Side-chain recognition between a minibinder and FliH

The starting design is a 63-residue minibinder whose three helices lie against a largely helical surface of the flagellar assembly protein FliH from Desulfovibrionaceae.

Target sequence: MSSSSPPGGGIPSATGRVVMGMGSAGPQETTVAEIEARRTPFPFERMEAEFWERTRAKAQDMAKEIIAQAMAEAERLRAAAREEGLAQGTAQAQTQFETHVAEMSKAFGETLAAIQGDRKTLWDGYRQDFVALVRLALEKSFGILLGDSRQEILASLLDEALDLIDSRTELAVIVHPEDMPMMEELLTRAAHSRQGLERWHVRGDAALLPGGVRLESRDGMVDNTVNSRFAEVSRIFDQLSVRPEADGEAAGDVHGA

Starting binder: SFFDEEEKPLIGEAIDRLEPIKNSLPSDNPKAKESFSELIEILEAAKNGDDDFFEMLFDFLKK

Backbone model:
Amino acid sequence: MSSSSPPGGGIPSATGRVVMGMGSAGPQETTVAEIEARRTPFPFERMEAEFWERTRAKAQDMAKEIIAQAMAEAERLRAAAREEGLAQGTAQAQTQFETHVAEMSKAFGETLAAIQGDRKTLWDGYRQDFVALVRLALEKSFGILLGDSRQEILASLLDEALDLIDSRTELAVIVHPEDMPMMEELLTRAAHSRQGLERWHVRGDAALLPGGVRLESRDGMVDNTVNSRFAEVSRIFDQLSVRPEADGEAAGDVHGA
Amino acid sequence: SFFDEEEKPLIGEAIDRLEPIKNSLPSDNPKAKESFSELIEILEAAKNGDDDFFEMLFDFLKK
């Protein structure tokens, strides 16, 4: 399942920095209050105490805001760092995949150009490059299958398999352990609509890929696992890549590098 | 043609194995179904000797 990569686009930029001066009165905030205090003829100690109390309260409020802002920014930075780390790993995988595809595409184009000279060994190289790219495409398509609408896919595969097997006897339903709860629900619902589906048990098999199902009964087995479906197609392309002449081509390339 | 008469049937067999997979996929989520449809189209082009198949395959992989 090497072909599935989450999209790398949309990684948030880590532009978070401490915001200073938010919502608080600026450096000149006390100017009006100072003017008002000078106009009062009352005892200066009382007015001065009120001034300092207001100033201290504003400073405490500013400190609370600064601390709250710093804590909020720290949390945003931590969240952004986690997202960026995942996004960087995804982007690196995507870049490596794209680089591999580009390298194979270039090698394929060079092989095609040389093939216009009617050389059999170049045809073998062309075929191997094509088969390698198709294997990557197969992996991508099955990766989408496994990551997409798994419940709907399992339900469809279960219905198809139930049509092929006699469900009047006890069924063992084998899925990936992650799919066991979903399969129990699907079978319970299927039992309400299908006659003869009364006895089953769901078993996990970690060797299976998620998104497939295998049914076993006394009378037979139906294998709708992703493993077997991929293996059927992959085997065909193995036949295309294994030819008697293919073994000799690598020696020439080593010396030409 | 890029593939000889022994290789074309193998590509045809691969298509035959992929069609049931595509047809069994639910239409509610077209992403997987479209992916298999595109892959089958690429293999058909390769089987028929269409010059586009390699570019189609490269574009499919880059999505």
């Amino acid at each position: 399942m090497s072909s599935s990569s989450p999209p790398g686009g949309g990684i948030p930029s880590a532009t978070g920095r401490v915001v200073m001066g938010m919502g608080s009165a600026g450096p000149q905030e006390t100017t009006v209050a100072e003017i008002e205090a000078r106009r009062t003829p009352f005892p200066f100690e009382r007015m001065e105490a009120e001034f300092w109390e207001r100033t201290r309260a504003k400073a405490q409020d500013m400190a609370k805001e600064i601390i709250a802002q710093a804590m909020a920014e720290a949390e945003r930075l931590r969240a952004a760092a986690r997202e960026e780390g995942l996004a960087q790993g995804t982007a690196q995988a995507q870049t490596q995949f794209e680089t591999h595809v580009a390298e194979m595409s270039k090698a394929f184009g060079e092989t095609l150009a040389a093939i216009q000279g009617d050389r059999k060994t170049l045809w073998d190289g062309y075929r191997q490059d094509f088969v390698a790219l198709v294997r990557l495409a197969l992996e991508k398509s099955f990766g989408i299958l496994l990551g997409d609408s798994r419940q709907e896919i399992l339900a469809s595969l279960l219905d198809e398999a139930l049509d092929l097997i006699d469900s009047r006897t006890e069924l063992a339903v084998i899925v990936h352990p992650e799919d066991m709860p979903m399969m129990e629900e699907l079978l319970t619902r299927a039992a309400h609509s299908r006659q003869g589906l009364e006895r089953w048990h769901v078993r996990g098999d970690a060797a299976l890929l998620p998104g497939g199902v295998r049914l076993e009964s006394r009378d037979g087995m139906v294998d709708n696992t992703v493993n077997s479906r991929f293996a059927e197609v992959s085997r065909i392309f193995d036949q295309l890549s294994v030819r008697p002449e293919a073994d000799g081509e690598a020696a020439g390339d080593v010396h030409g590098a | 043609s890029f593939f000889d008469e022994e290789e074309k049937p193998l590509i045809g067999e691969a298509i035959d194995r992929l069609e049931p997979i595509k047809n069994s996929l639910p239409s509610d989520n077209p992403k997987a179904k479209e992916s298999f449809s595109e892959l089958i189209e690429i293999l058909e082009a390769a089987k028929n000797g269409d010059d586009d198949f390699f570019e189609m395959l490269f574009d499919f992989l880059k999505k």

The binder's first helix rests along FliH residues 229 to 240, and its second and third cover the stretch from Phe130 to Phe142. The loop after the first helix reaches FliH Leu145 to Ile153, while the N-terminus lies by Trp123. All structures here are predictions, and effects on binding are inferred from them without measurement. Each mutant is built on, and compared with, the incumbent, the best design so far.

The first mutant combines p.Phe2Met and p.Phe54Ile. Binder Phe2, in the N-terminal loop, lies against FliH Trp123 and Tyr126, and Phe54, in the third helix, against Leu133. The modelled interface is essentially unchanged, and the starting design stays. In a shifted pose, Met2 meets target Phe44, Trp123 and Phe130, while Ile54 has no lasting partner. Neither ring appears essential, though a gain could mask a loss.

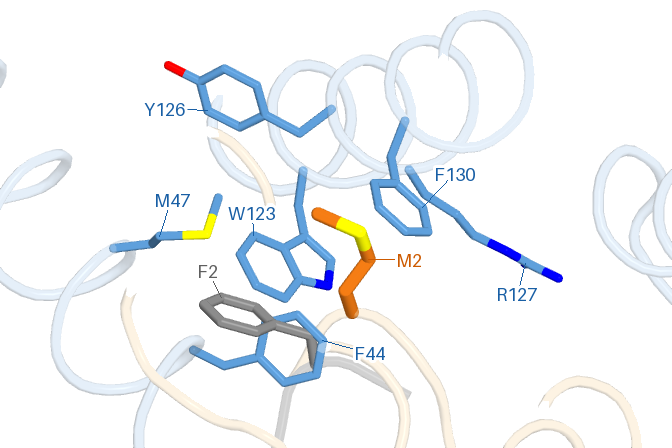
The p.Phe2Met site near FliH Phe44, Trp123, Tyr126 and Phe130, with the old side chain gray, the new one orange and target residues blue. In every panel, a dashed line is a polar contact in that particular model; a bond that most other predictions lack is treated as absent in the text.

In p.Leu18Pro with p.Ala32Gln, one swap replaces a first-helix leucine lying against FliH Leu138 and Val233. The other replaces a second-helix alanine that grazes Ile144, Leu145 and Asp148. The mutant is expected to be a far weaker binder and is dropped. It cannot be placed reliably on the target. Proline disrupts helices and glutamine needs more room than alanine, so either could be responsible.

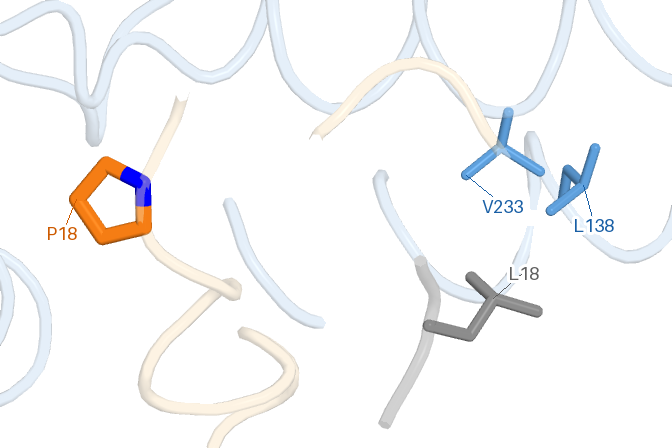
The p.Leu18Pro swap, laid onto the earlier pose beside FliH Leu138 and Val233.

Next come p.Phe3Leu and p.Leu57Trp. Both original residues touch FliH Phe130, and Leu57, in the third helix, also touches Leu133. The modelled interface deteriorates sharply. Leu3 moves to target Trp123, and although Trp57 keeps the leucine's partners, the pose shifts and binder Ser35 loses its hydrogen bond to Ser141. The bulky indole may lever the binder out of position, but the loss of the Phe3 ring could matter too.

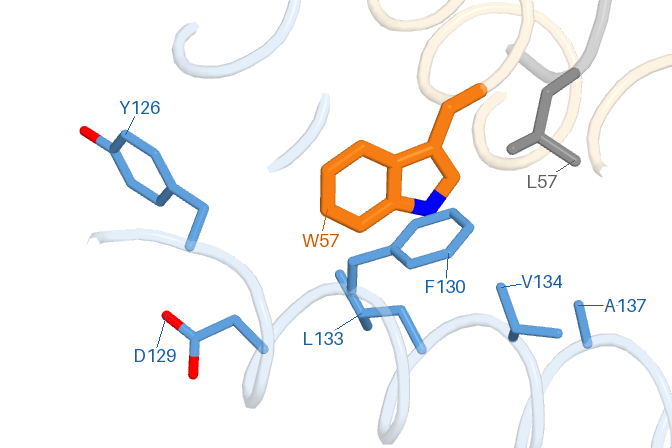
The p.Leu57Trp site among FliH Phe130, Leu133, Val134 and Ala137.

The pair p.Phe2Tyr and p.Ser35Arg alters the ring beside FliH Trp123 and Tyr126 and the second-helix serine that hydrogen-bonds to Ser141. Predicted binding stays about level, so neither swap is kept. Tyr2 rests on Trp123 and forms a backbone hydrogen bond with it. Arg35 reaches target Ile144 but brings its positive charge close to Lys140, from which binder Phe60 disengages. Gains and losses may cancel.

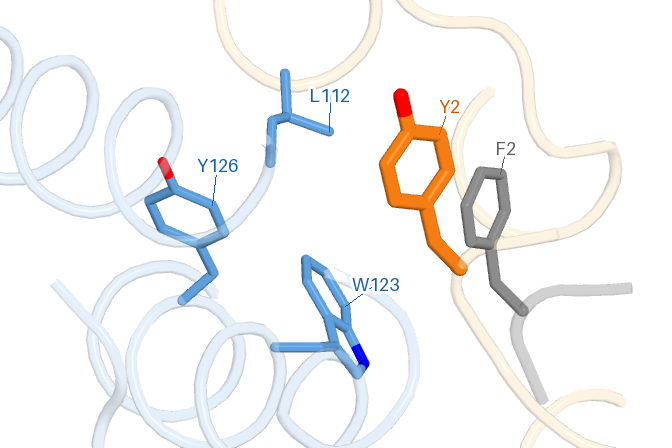
The p.Phe2Tyr site with FliH Leu112, Trp123 and Tyr126.

A single swap, p.Phe36Tyr, adds a hydroxyl to a second-helix ring that sits against FliH Ser141 and Phe142. The result is expected to be a weaker binder. Tyr36 retains only Ser141, the pose shifts, and binder Leu18 and Ile21 lose target Val233 and Phe142, respectively. The site probably lacks room for a longer rigid side chain.

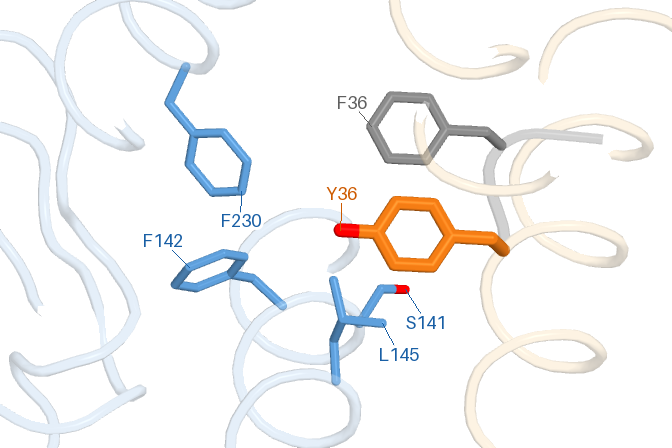
The p.Phe36Tyr site with FliH Ser141, Phe142, Leu145 and Phe230.

With p.Phe2Leu and p.Leu10Gln, the ring by FliH Trp123 and Tyr126 becomes aliphatic, and a first-helix leucine touching Gln239 and Leu240 becomes polar. There is little change in the modelled interface, and the incumbent stands. Leu2 keeps the ring's partners and adds Phe130, while Gln10 still touches Leu240. Position 2 seems content with a range of hydrophobic shapes.

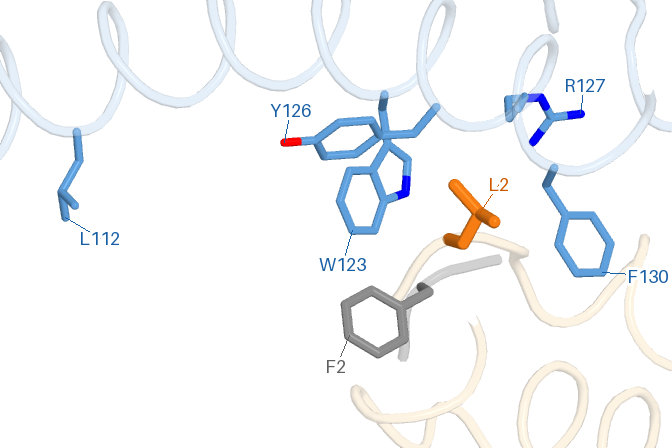
The p.Phe2Leu site with FliH Trp123, Tyr126 and Phe130.

The loop swap p.Asp28Asn removes a negative charge lying near the similarly charged FliH Glu152. This mutant is expected to bind about as well as the incumbent and is set aside. Asn28 only brushes Glu152. Any repulsion was probably mild, as is common where water screens surface charges.

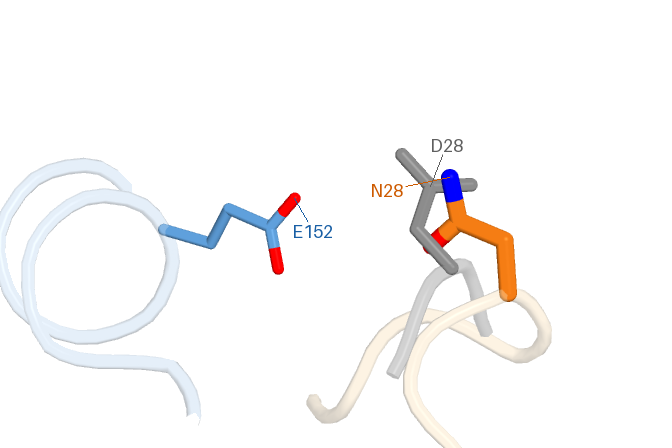
The p.Asp28Asn site beside FliH Glu152.

Two second-helix residues turn polar in p.Phe36Gln with p.Leu39Glu. Phe36 touches FliH Ser141 and Phe142, and Leu39 touches Ala137 and Leu138. The modelled interface holds roughly steady, leaving the incumbent in place. In a shifted pose, Gln36 hydrogen-bonds to Ser141, and Glu39 keeps the leucine's partners while bonding to the backbone of Leu138. These bonds may repay lost hydrophobic contact. The trouble with Tyr36 thus looks more like shape than polarity.

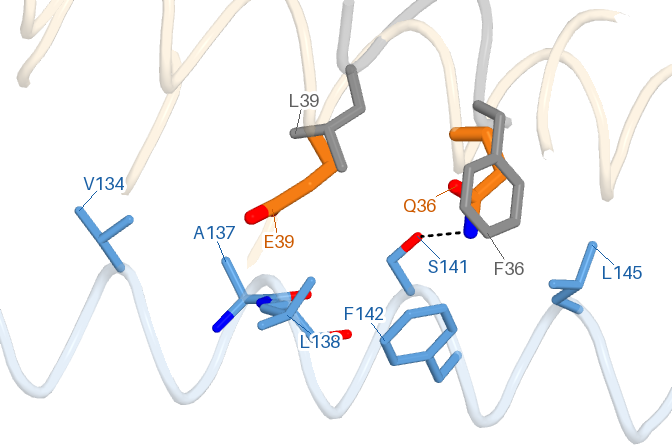
The p.Phe36Gln and p.Leu39Glu sites along FliH Ala137, Leu138, Ser141 and Phe142.

Near the C-terminus, p.Phe60Tyr accompanies p.Lys63Met. Phe60 lies against FliH Ala137 and Lys140, with a backbone hydrogen bond to the latter, which binder Lys63 just skims. Predicted binding hardly moves, and the swaps are not retained. Tyr60 preserves the old contacts and adds a hydrogen bond to Ser141, while Met63 remains marginal. The new bond may do no more than replace one to water.

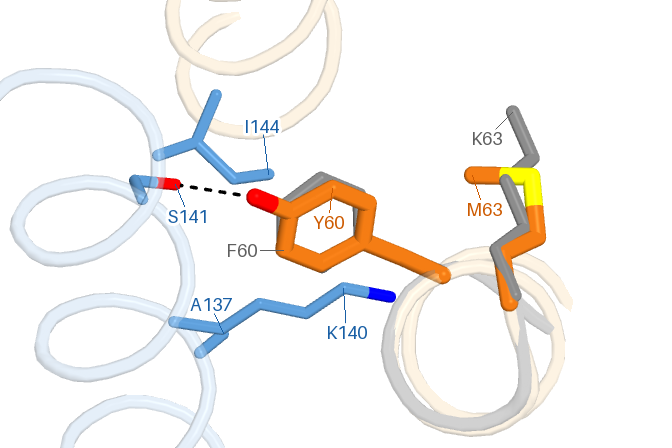
The p.Phe60Tyr and p.Lys63Met sites with FliH Ala137, Lys140 and Ser141.

The swap p.Leu25Phe enlarges a loop residue just after the first helix, where leucine touches FliH Leu145 and Ile153. The modelled interface improves, and this mutant becomes the incumbent. Phe25 keeps those partners and extends to Phe142 and Arg229, while binder Ile21 gives up that pair for Phe230. The ring appears to fill a hydrophobic hollow that leucine only partly occupied.

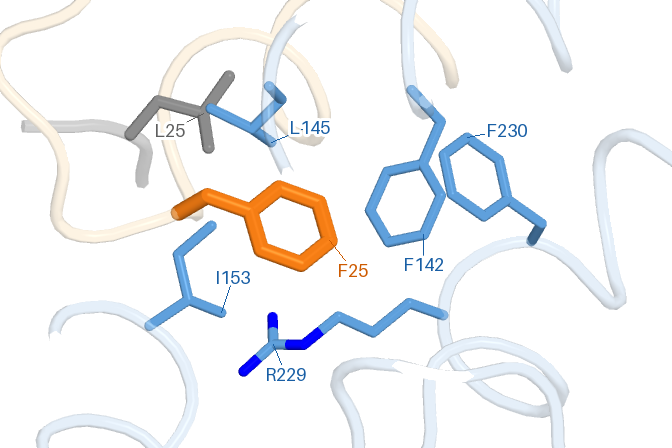
The p.Leu25Phe site among FliH Phe142, Leu145, Ile153, Arg229 and Phe230.

On this background, p.Ala32Ile and p.Leu43Gln change the second helix, where Ala32 now sits against FliH Ile144 and Leu145, and Leu43 against Val134. A far weaker binder is expected, and no dependable binding arrangement emerges. Isoleucine may crowd a close approach, or glutamine may place an unsatisfied amide on a hydrophobic patch. Both enlargements of Ala32 fare badly, but neither occurs alone.

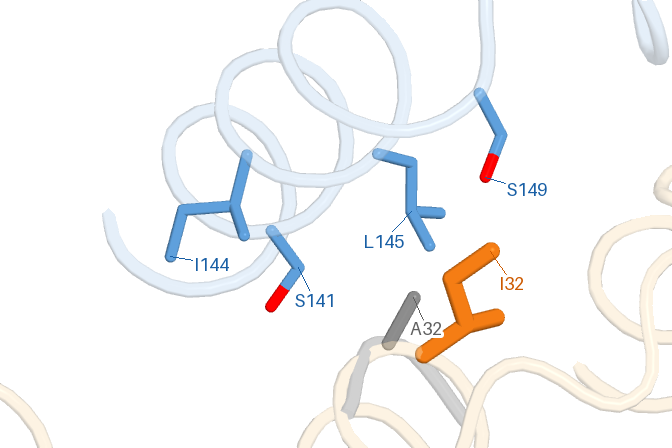
The p.Ala32Ile site with FliH Ser141, Ile144 and Leu145.

Another mutant pairs p.Glu6Asp with p.Ser35Glu. Binder Glu6 has only a glancing contact with FliH Pro244, whereas Ser35 touches and hydrogen-bonds to Ser141. Here the modelled interface deteriorates greatly. Asp6 has no stable partner, and Glu35 keeps a bond to Ser141, but binder Phe25, Ala32 and Phe60 lose interactions with Arg229, Ile144 and Lys140, respectively. These changes do not clearly explain so large a decline, and size alone is an unlikely cause given the tolerance of Arg35.

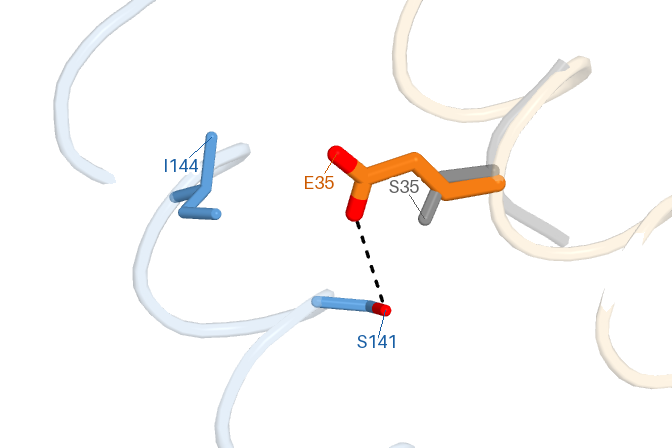
The p.Ser35Glu site with FliH Ser141 and Ile144.

The swaps p.Asn29Ser and p.Lys31Arg fall where the loop enters the second helix. In the incumbent, Asn29 lightly touches FliH Ile144, Leu145, Asp148 and Ser149, and Lys31 rests on Ile144. The mutant is expected to be a stronger binder, and both swaps are carried forward. Ser29 hydrogen-bonds to Asp148, and Arg31 forms a salt bridge with it while staying on Ile144. A short hydroxyl donor and a guanidinium plausibly suit this carboxylate, though their shares cannot be separated.

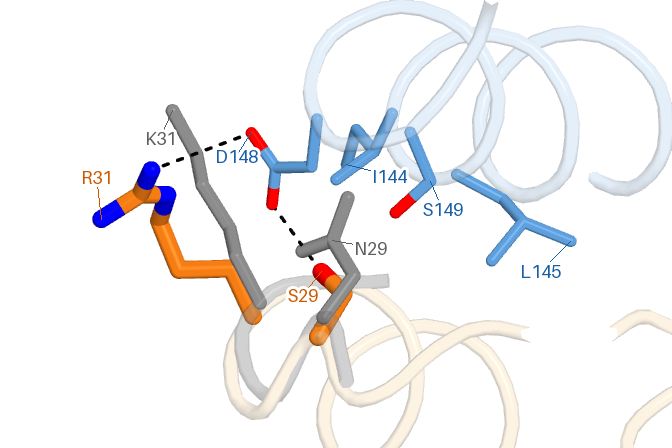
The p.Asn29Ser and p.Lys31Arg sites with FliH Ile144, Leu145, Asp148 and Ser149.

Adjacent residues change in p.Ser24Tyr with p.Phe25Ile. Ser24 hydrogen-bonds to FliH Arg229, and Phe25 now nestles among Phe142, Leu145, Ile153, Leu157, Val226, Arg229 and Phe230. The modelled interface deteriorates. In a shifted pose, Tyr24 reaches target Ser156 and Leu157 and bonds to Glu160, but Ile25 holds only Leu145. Emptying the hollow is a likely cost, consistent with the earlier advantage of phenylalanine over leucine, although Tyr24 may contribute.

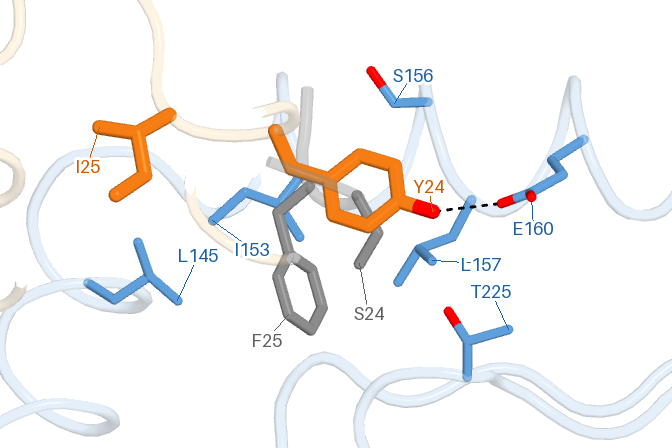
The p.Ser24Tyr and p.Phe25Ile sites with FliH Leu145, Ile153, Ser156, Leu157 and Glu160.

The swap p.Asp28Asn returns, now with p.Lys63Tyr. Asp28 has no persistent target partner in this incumbent, and Lys63 makes a backbone hydrogen bond with FliH Lys140. The combination is expected to be a stronger binder and takes over as incumbent. Asn28 grazes Ser149, Tyr63 preserves the backbone bond, and binder Phe60 settles against Lys140, although salt bridges to target Arg243 disappear. Removing like charges near Glu152 and Lys140 may help, but Asn28 and Met63 each appeared earlier without benefit, and the contacts leave the cause uncertain.

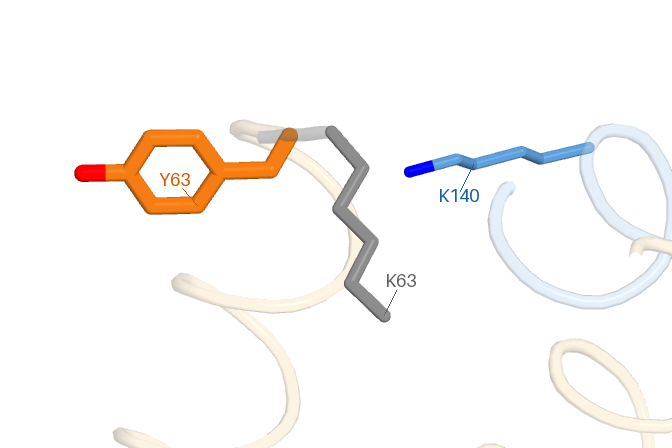
The p.Lys63Tyr site beside FliH Lys140.

In p.Ser29Tyr, a large ring replaces the loop serine that hydrogen-bonds to FliH Asp148. The modelled interface deteriorates severely, so serine stays. Tyr29 moves to Glu152 and Ile153, bonding to the backbone of the former. The pose shifts, and binder Ile21 and Ser24 lose interactions with Phe230 and Arg229, respectively. Tyrosine is probably too large for the space beside Asp148.

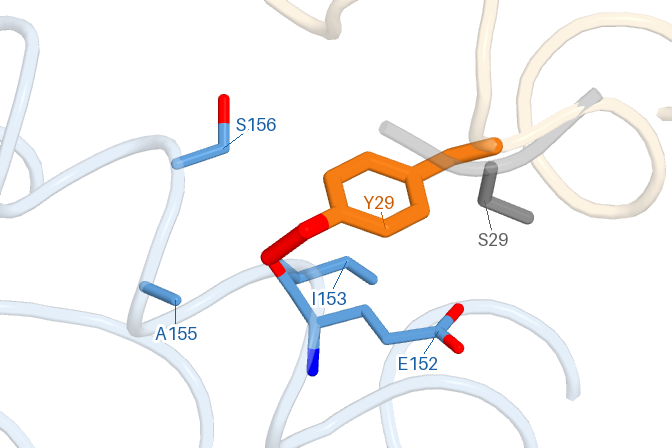
The p.Ser29Tyr site with FliH Glu152, Ile153 and Ser156.

The best design overall carries p.Leu25Phe, p.Asp28Asn, p.Asn29Ser, p.Lys31Arg and p.Lys63Tyr. Its interface is predicted with confidence, and it is expected to be a far stronger binder than the starting design.

Final binder: SFFDEEEKPLIGEAIDRLEPIKNSFPSNSPRAKESFSELIEILEAAKNGDDDFFEMLFDFLKY

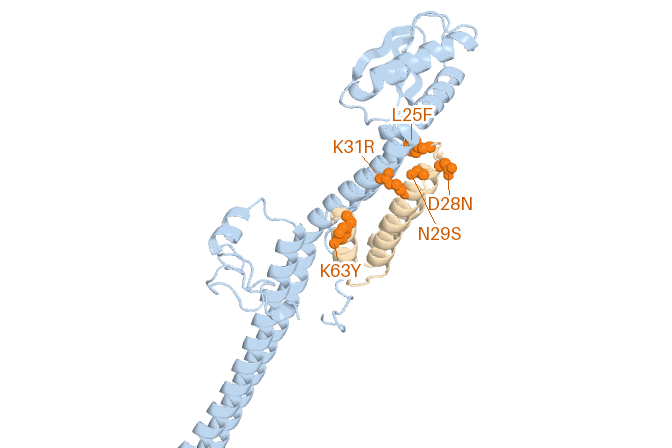
The final complex, with FliH pale blue, the binder pale orange and side chains that differ from the start as orange spheres.

The predictions favor a broad hydrophobic face, with binder Phe3, Leu18, Phe36, Leu43, Leu57 and Leu61 covering FliH from Phe130 to Phe142, and the first helix lying along Val233, Ile236 and Leu240. The clearest preference is for phenylalanine at position 25, in the hollow lined by target Phe142, Leu145, Ile153 and Phe230. Beside it, FliH Asp148 is well served by a small hydrogen-bond donor at 29 together with arginine at 31. Asn28 and Tyr63 are favored as a pair, while position 2 accepts varied hydrophobic residues.

The models argue against tyrosine at 29 or 36, where space seems limited. On the less certain evidence of paired swaps, they also discourage proline at 18, enlargement of Ala32 or Leu57, isoleucine at 25, glutamate at 35 and glutamine at 43.